User: The target is a CarD-like/TRCF RNAP-interacting domain-containing protein, with this sequence: MYKVNSKVMHALHGLGTIESIEEKDILGSVSTFAVVAFDKMQVMVNLNSRNSSIRNPITQEGVDGVMDHLRNCTPELPNNHNQRHKMILELIKSGDIEKTCLVVKGLTLLSQKRDLAARDAKALEQGMRLLSEELGNAVGSAPEHLLDTLTQTCLENEKELVSA

The starting design is an antibody Fv: VH: EVQLVESGGDLVKPGGSLKLSCAASRFTFSIYPMSWVRQTPDKRLEWVATIIAFVGSTYYPDSVKGRFTISRDNAKNTLYLQMSSLRSEDTAMYYCARRNYHAMDYWGQGTSVTVSS VL: DVVMTQTPLSLPVSLGDQASISCRSSQSYVSSFGDTYLHWYLQKPGQSPKVLMYKVSNRVSGVSDRFSGSGSGTDFTLKISRVEAEDLGVYFCSQYIEGLTTFGAGTKLELK

Predicted structure:
Amino acid sequence: MYKVNSKVMHALHGLGTIESIEEKDILGSVSTFAVVAFDKMQVMVNLNSRNSSIRNPITQEGVDGVMDHLRNCTPELPNNHNQRHKMILELIKSGDIEKTCLVVKGLTLLSQKRDLAARDAKALEQGMRLLSEELGNAVGSAPEHLLDTLTQTCLENEKELVSA
Amino acid sequence: EVQLVESGGDLVKPGGSLKLSCAASRFTFSIYPMSWVRQTPDKRLEWVATIIAFVGSTYYPDSVKGRFTISRDNAKNTLYLQMSSLRSEDTAMYYCARRNYHAMDYWGQGTSVTVSS
Amino acid sequence: DVVMTQTPLSLPVSLGDQASISCRSSQSYVSSFGDTYLHWYLQKPGQSPKVLMYKVSNRVSGVSDRFSGSGSGTDFTLKISRVEAEDLGVYFCSQYIEGLTTFGAGTKLELK
Repeated sequence: MYKVNSKVMHALHGLGTIESIEEKDILGSVSTFAVVAFDKMQVMVNLNSRNSSIRNPITQEGVDGVMDHLRNCTPELPNNHNQRHKMILELIKSGDIEKTCLVVKGLTLLSQKRDLAARDAKALEQGMRLLSEELGNAVGSAPEHLLDTLTQTCLENEKELVSA
Repeated sequence: EVQLVESGGDLVKPGGSLKLSCAASRFTFSIYPMSWVRQTPDKRLEWVATIIAFVGSTYYPDSVKGRFTISRDNAKNTLYLQMSSLRSEDTAMYYCARRNYHAMDYWGQGTSVTVSS
Repeated sequence: DVVMTQTPLSLPVSLGDQASISCRSSQSYVSSFGDTYLHWYLQKPGQSPKVLMYKVSNRVSGVSDRFSGSGSGTDFTLKISRVEAEDLGVYFCSQYIEGLTTFGAGTKLELK
């Protein structure tokens, strides 16, 4: 159950904080809404919806499982630019951290083959922000300090550090 | 193999400005954090700037904070160091380095900066 | 504020000797993933530094198994089991802590 001052994950906006819980009468029906703060904005989320756009963030106990999934998952992103874009949007919109891992790993691996198109580069940036915010909250670290580890975890089975 | 080529080193007077460039090739530049490291005439190494991949956060030691600005252009695979208010103690060989596991796993050959009257 | 102290600053050796280089940090650090970002570099004369060891004890691919790294907390050691001519140069340690990097002063490995 969500409480004021609780941290939550929004599928698109990332890590946020519940500032208030309010009841609103909409067309004769009373619904409970959470007002969620993200950096520079607030989003009102209907808590009575079965497809709520927020969830509880993972805890420290779940971190190893997410990292193992990132390491071992086998993303299969479409070769077609438009199909890939659609699949990426669906995976991120799901709010499922393991599906975000598929996006991040798949685009990181694609970047090893060629320069990313603008949409792919932006999607990778978004996926990295979502993962690092949630994992950072779970382990008590600022998100930017996790990004190198996330990149290396994506590449772990592809190459090692090499002395020139 | 990863290739990093620095340029823009010069002789400048104290108080002057200089912009260094580092051309990166043969790796995916945009996904790696990048740093500048300088080697002073006494052969000590001093880290002077880092820019993080994706979010672009920057880090500096107190010795250069407010005077140096690291930036990157991922479309051009180029790292920059804008130096201003230069001092004699900024005289050094400046290296561009790629970071991996926060180690500097590839270094360029360096570009020389001399700050002298 | 981190200070990295390397000892010795100069280490004269004969080829085939064992060598041991110490790096002490003023600040212990372990990341949220359990890693310590203590790294070793070798700079040969006329060359840029090259990474040798990362995260205390991991050899970079292509580095001889004559090199080993160890340590924890604030005290770290690089060992060379049998010094060869290609090992001569200046060894630097570094530590990374949440965006900040500090190098040691270097240890010059040179022939007696």

How does it sit?

Reply: Mostly against helices. Numbering runs sequentially along each chain, and residues without a VH or VL label are the target's. VH Phe54 lies on a hydrophobic patch of Leu124, Met128 and Leu147, and VL Phe33 on another of Met67, Leu146 and Thr149. CDR-H3 hydrogen-bonds to Asp148 and Gln152, while both chains gather around Leu161 and Val162 in the target's tail. All structures and binding outcomes here are computed rather than measured.

User: The first candidate combines VH Ile31Phe and VH Tyr101Gln. What happens?

Reply: VH Ile31, in CDR-H1, grazes Ser111, Gln112, Leu124 and Thr151. VH Tyr101, in CDR-H3, packs against Gln152 and Leu161, and its backbone bonds to Asp148. Predicted affinity decreases sharply, and no reliable pose emerges. Phenylalanine may crowd its site, or glutamine may miss the ring's packing; the two cannot be separated.

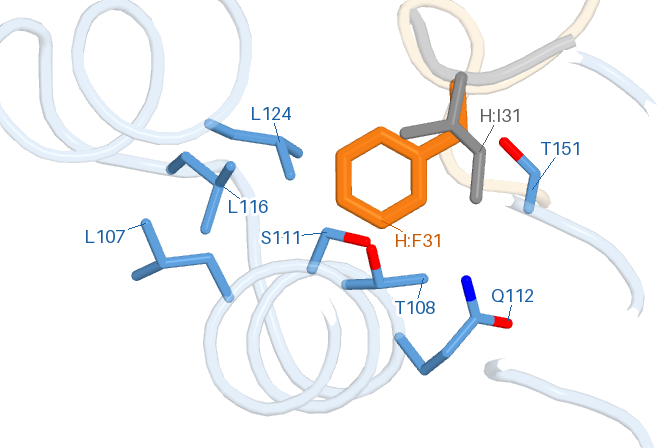
VH Ile31Phe laid onto the earlier pose near Ser111, Gln112, Leu124 and Thr151, with the old side chain gray, the new one orange and target residues blue. Dashes in these pictures mark polar contacts in a single prediction; the text goes by what most predictions agree on, which may be fewer bonds.

User: What about VH Ala53Pro?

Reply: This CDR-H2 alanine only brushes Leu147. The candidate is far inferior to the start by the score, and its placement is uncertain. Proline restricts the backbone and might shift neighbouring VH Phe54 in this sequence, though the contacts offer no explanation.

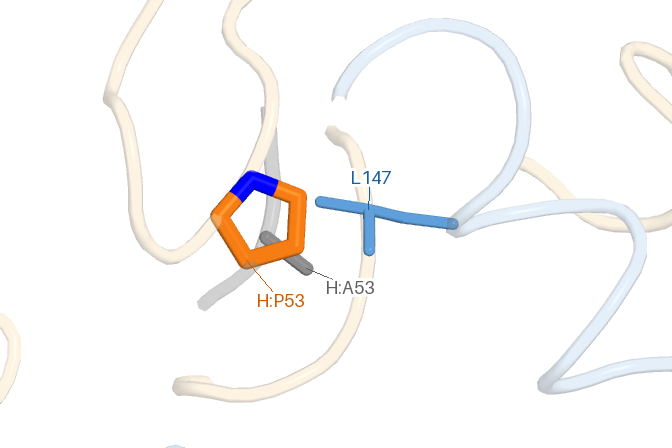
VH Ala53Pro beside Leu147.

User: And VH Phe54Gln with VH Tyr106Phe?

Reply: VH Phe54 covers the Leu124 patch, and VH Tyr106, in CDR-H3, hydrogen-bonds to the Val162 backbone. There is a large decrease in predicted affinity, with no dependable pose. One substitution puts a polar amide on a greasy surface and the other removes a hydroxyl, so either could be responsible.

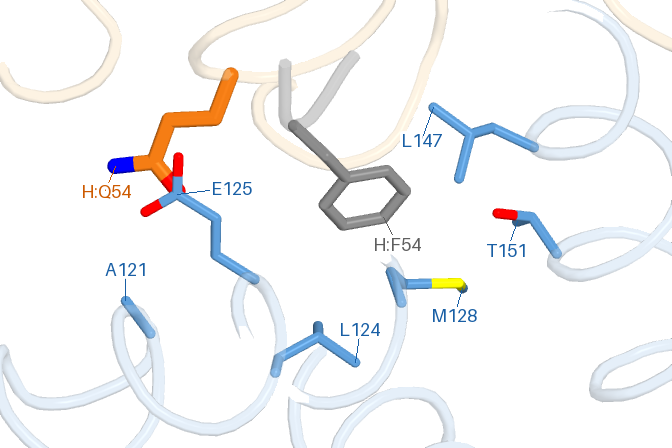
VH Phe54Gln laid onto the earlier pose near Leu124, Met128 and Leu147.

User: How does VH Tyr32Met fare?

Reply: The CDR-H1 tyrosine makes only light contact with Gln152 and Leu155. By the score, methionine is far inferior, and the complex is not confidently placed. Such faint contacts hardly account for that; the ring may help support the binder's own loops.

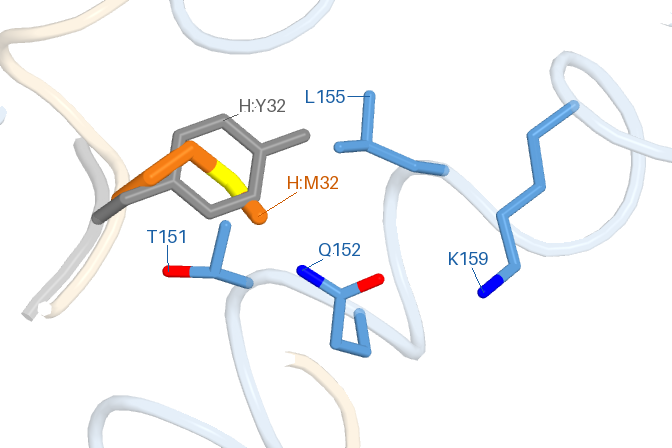
VH Tyr32Met near Gln152 and Leu155.

User: What does VL Ser61Lys do?

Reply: VL Ser61, in CDR-L2, shares a backbone hydrogen bond with Leu161 and rests against Val162. Predicted affinity decreases, leaving no trustworthy pose. Lysine could make the same backbone bond, but its long, charged side chain may fit poorly so close to the tail.

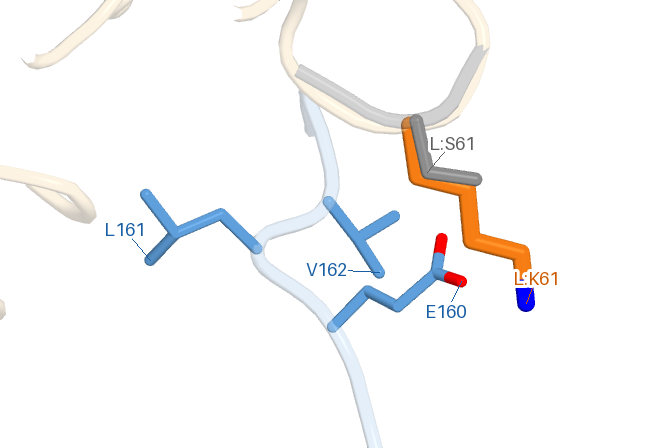
VL Ser61Lys laid onto the earlier pose near Glu160, Leu161 and Val162.

User: What follows from VH Phe27Pro with VH Arg99Gln?

Reply: Neither old residue, in CDR-H1 and CDR-H3 respectively, touches the target steadily. Predicted affinity increases greatly, and this becomes the running best. VH Pro27 packs against Arg114, while VH Gln99 still has no steady contact. Proline may settle its loop, and removing arginine's charge may help CDR-H3 indirectly, but neither can take the credit alone.

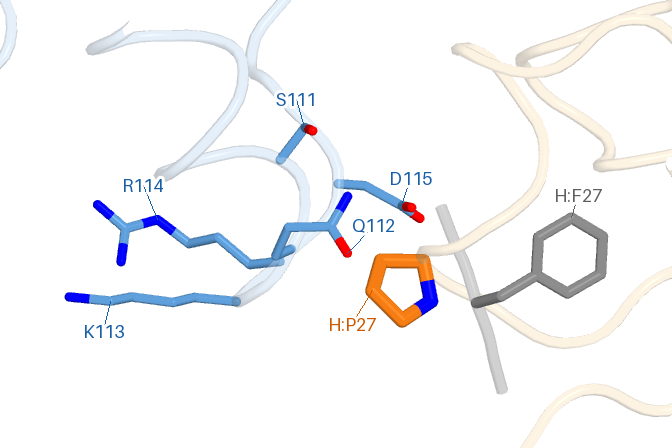
VH Phe27Pro near Arg114 and Asp115, with the old binder laid onto the new pose.

User: On that background, what about VH Val55Ile?

Reply: The CDR-H2 valine packs against Leu147 alone. The candidate is superior by the score and becomes the running best. Isoleucine keeps Leu147 and adds Pro143 and Glu144, so its extra carbon probably fills space at the start of that helix.

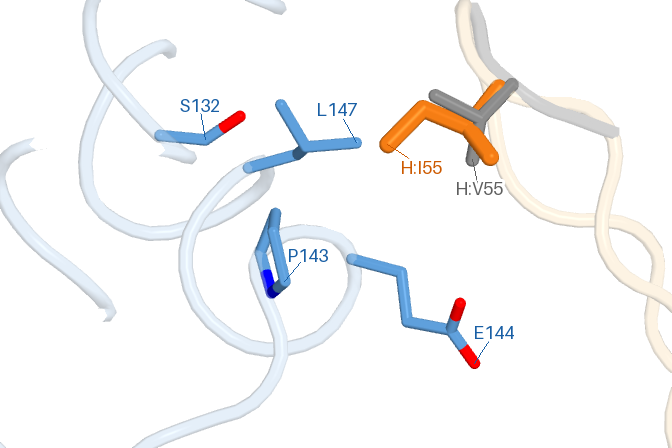
VH Val55Ile near Pro143, Glu144 and Leu147.

User: And VH Ala53Arg?

Reply: The alanine still just grazes Leu147. Against the running best, predicted affinity decreases steeply, and no convincing pose remains. A long, charged side chain may be hard to accommodate beside the hydrophobic contacts of CDR-H2.

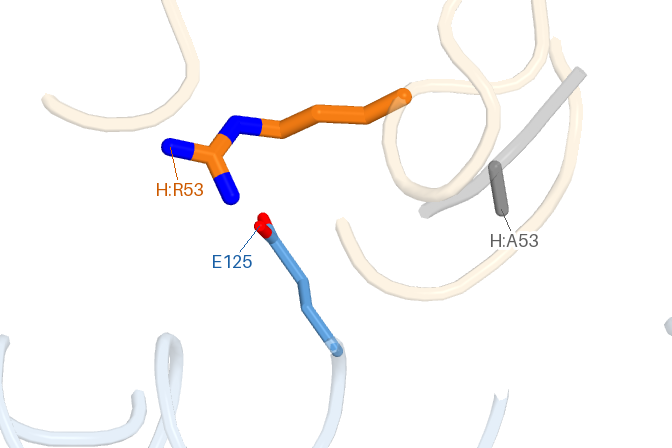
VH Ala53Arg laid onto the earlier pose near Glu125.

User: What comes of VL Phe33Trp?

Reply: This CDR-L1 ring sits against Met67, Leu146 and Thr149. Tryptophan is far inferior by the score, with no reliable placement. The larger indole may simply exceed the room available.

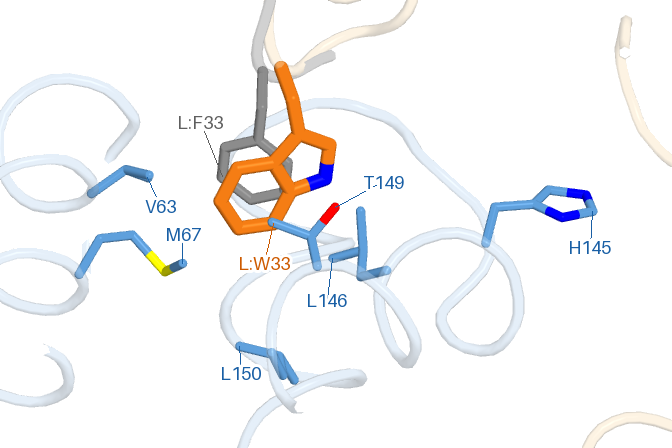
VL Phe33Trp laid onto the earlier pose near Met67, Leu146 and Thr149.

User: How about VH Tyr32Arg with VL Phe33Tyr?

Reply: VH Tyr32 lightly touches Gln112, Gln152 and Leu155, and VL Phe33 holds its usual patch. Predicted affinity decreases heavily, and the pose is uncertain. Arginine replaces a ring with a charge, while tyrosine brings a hydroxyl to a mostly nonpolar site. Both positions look sensitive from earlier candidates, but this pair isolates neither.

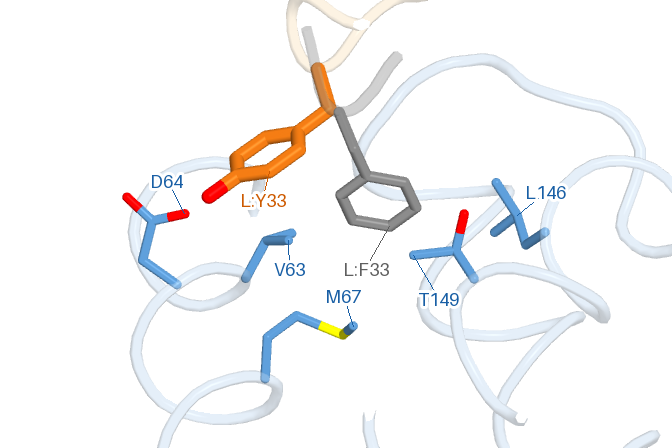
VL Phe33Tyr laid onto the earlier pose near Val63, Met67 and Leu146.

User: What does VH Ala53Pro do in the current running best?

Reply: The alanine again has just its faint contact with Leu147. This time predicted affinity increases, giving a new running best. Proline itself hardly touches Leu147, but VH Arg26 gains a salt bridge with Asp115, and VL Phe33 reaches Val63, suggesting a small shift in the fit. The same substitution was harmful in the starting design, so its effect evidently depends on the substitutions since kept at VH 27, 55 and 99, though which matters is unknown.

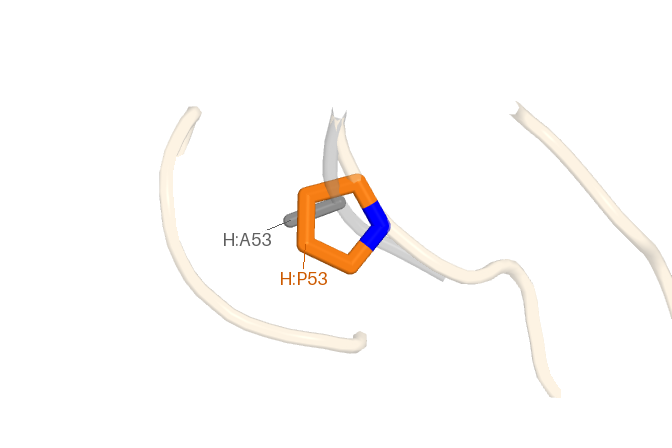
VH Ala53Pro, with no target residue close enough to be drawn.

User: What about VL Ser32Phe?

Reply: This CDR-L1 serine rests against Val139. The candidate is inferior to the running best by the score. Phenylalanine keeps Val139 and adds Gln60, but neighbouring VL Phe33 loses Leu146. The added bulk probably nudges that ring out of place.

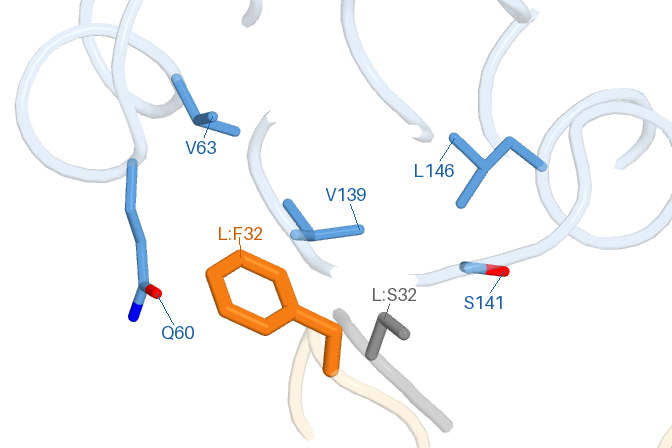
VL Ser32Phe near Gln60, Val139 and Leu146.

User: And VL Ser32Leu?

Reply: Starting from the same serine on Val139, predicted affinity decreases by a wide margin. Leucine touches Val139 and Ser141, while VL Phe33 loses Val63. Both larger residues thus gain a contact at their neighbour's expense, which suggests keeping this position small. The contacts do not explain why leucine costs more.

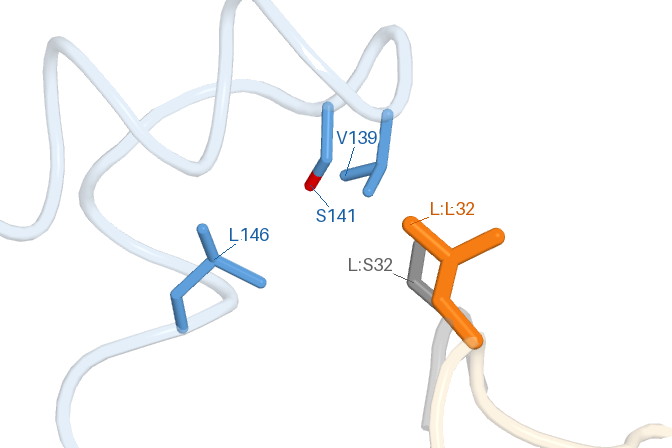
VL Ser32Leu near Val139, Ser141 and Leu146.

User: How does VH Pro27Gln with VH Phe54Tyr compare?

Reply: VH Pro27 packs against Arg114, and VH Phe54 now covers Leu124, Glu125, Met128 and Leu147. By the score, the pair is inferior. VH Tyr54 keeps those partners, whereas VH Gln27 leaves Arg114 and only skims Ser111, Gln112, Lys113 and Asp115. VH Ile31 gains packing on Thr151, and VL Phe33 loses Val63. A looser CDR-H1 is a plausible cause, but the added hydroxyl could also contribute.

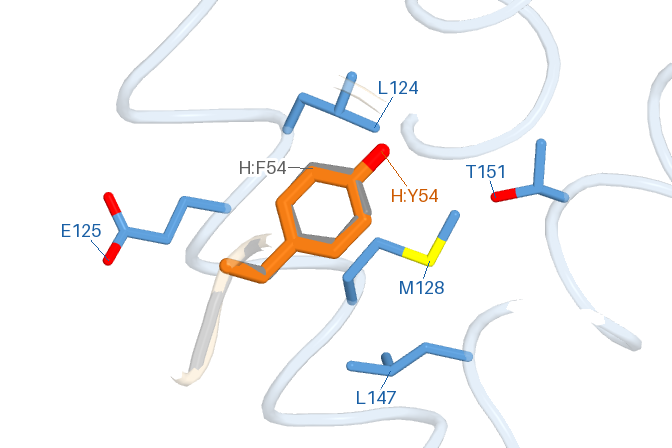
VH Phe54Tyr near Leu124, Glu125, Met128 and Leu147.

User: What happens with VL Tyr54Met?

Reply: This framework tyrosine hydrogen-bonds to Glu160 and packs against Leu161. Predicted affinity is essentially unchanged, so the running best stays. Methionine has no steady target contact, but VL Asn58 picks up Leu161, and VL Arg59 forms a backbone hydrogen bond with Val162. The tail seems to find a compensating hold on CDR-L2.

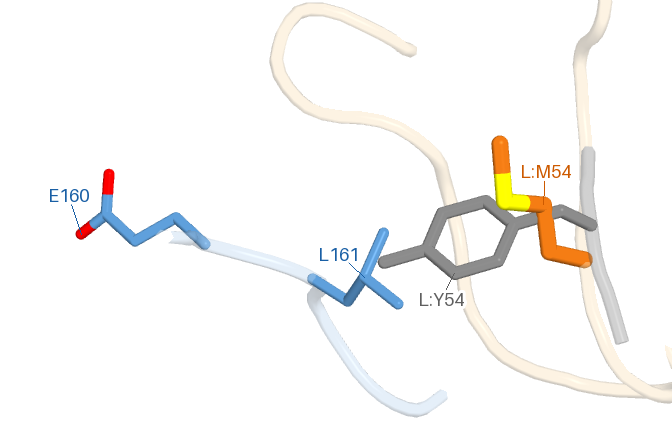
VL Tyr54Met near Glu160 and Leu161.

User: Which design is best overall?

Reply: The one carrying VH Phe27Pro, VH Ala53Pro, VH Val55Ile and VH Arg99Gln. It is far superior to the start by the score, and its interface is predicted with confidence.

Its sequence is: VH: EVQLVESGGDLVKPGGSLKLSCAASRPTFSIYPMSWVRQTPDKRLEWVATIIPFIGSTYYPDSVKGRFTISRDNAKNTLYLQMSSLRSEDTAMYYCARQNYHAMDYWGQGTSVTVSS VL: DVVMTQTPLSLPVSLGDQASISCRSSQSYVSSFGDTYLHWYLQKPGQSPKVLMYKVSNRVSGVSDRFSGSGSGTDFTLKISRVEAEDLGVYFCSQYIEGLTTFGAGTKLELK

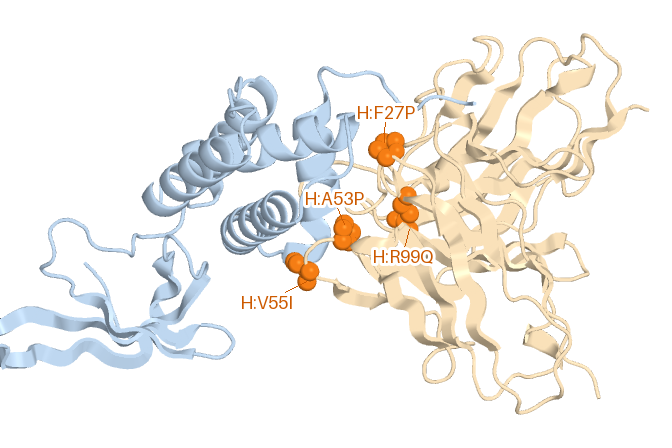
The whole final complex, with the target pale blue, the binder pale orange and side chains that differ from the start as orange spheres.

User: So what does this target want from a binder?

Reply: The predictions favor hydrophobic side chains of the right size on two patches: VH Phe54 and VH Ile55 around Leu124, Met128 and Leu147, and VL Phe33 against Val63, Met67 and Leu146, with a small neighbour at VL 32. Polar contacts accompany them in the best design, with VH Ser57 and VH Tyr59 bonding to Glu144, VH Asn100 to Gln152, and the VH Tyr101 backbone to Asp148.

At the edge, they favor VH Pro27 against Arg114, paired with glutamine at VH 99, and keeping VH Tyr32, which now bonds to Gln112. Proline at VH 53 helps only with the other retained substitutions in place. Along the tail, serine suits VL 61, while VL Tyr54 appears replaceable.

They disfavor bulk at VL 32, tryptophan at VL 33, and long, positively charged side chains at VH 53 or VL 61. An added contact need not raise predicted affinity, especially when it disturbs a well-seated neighbour.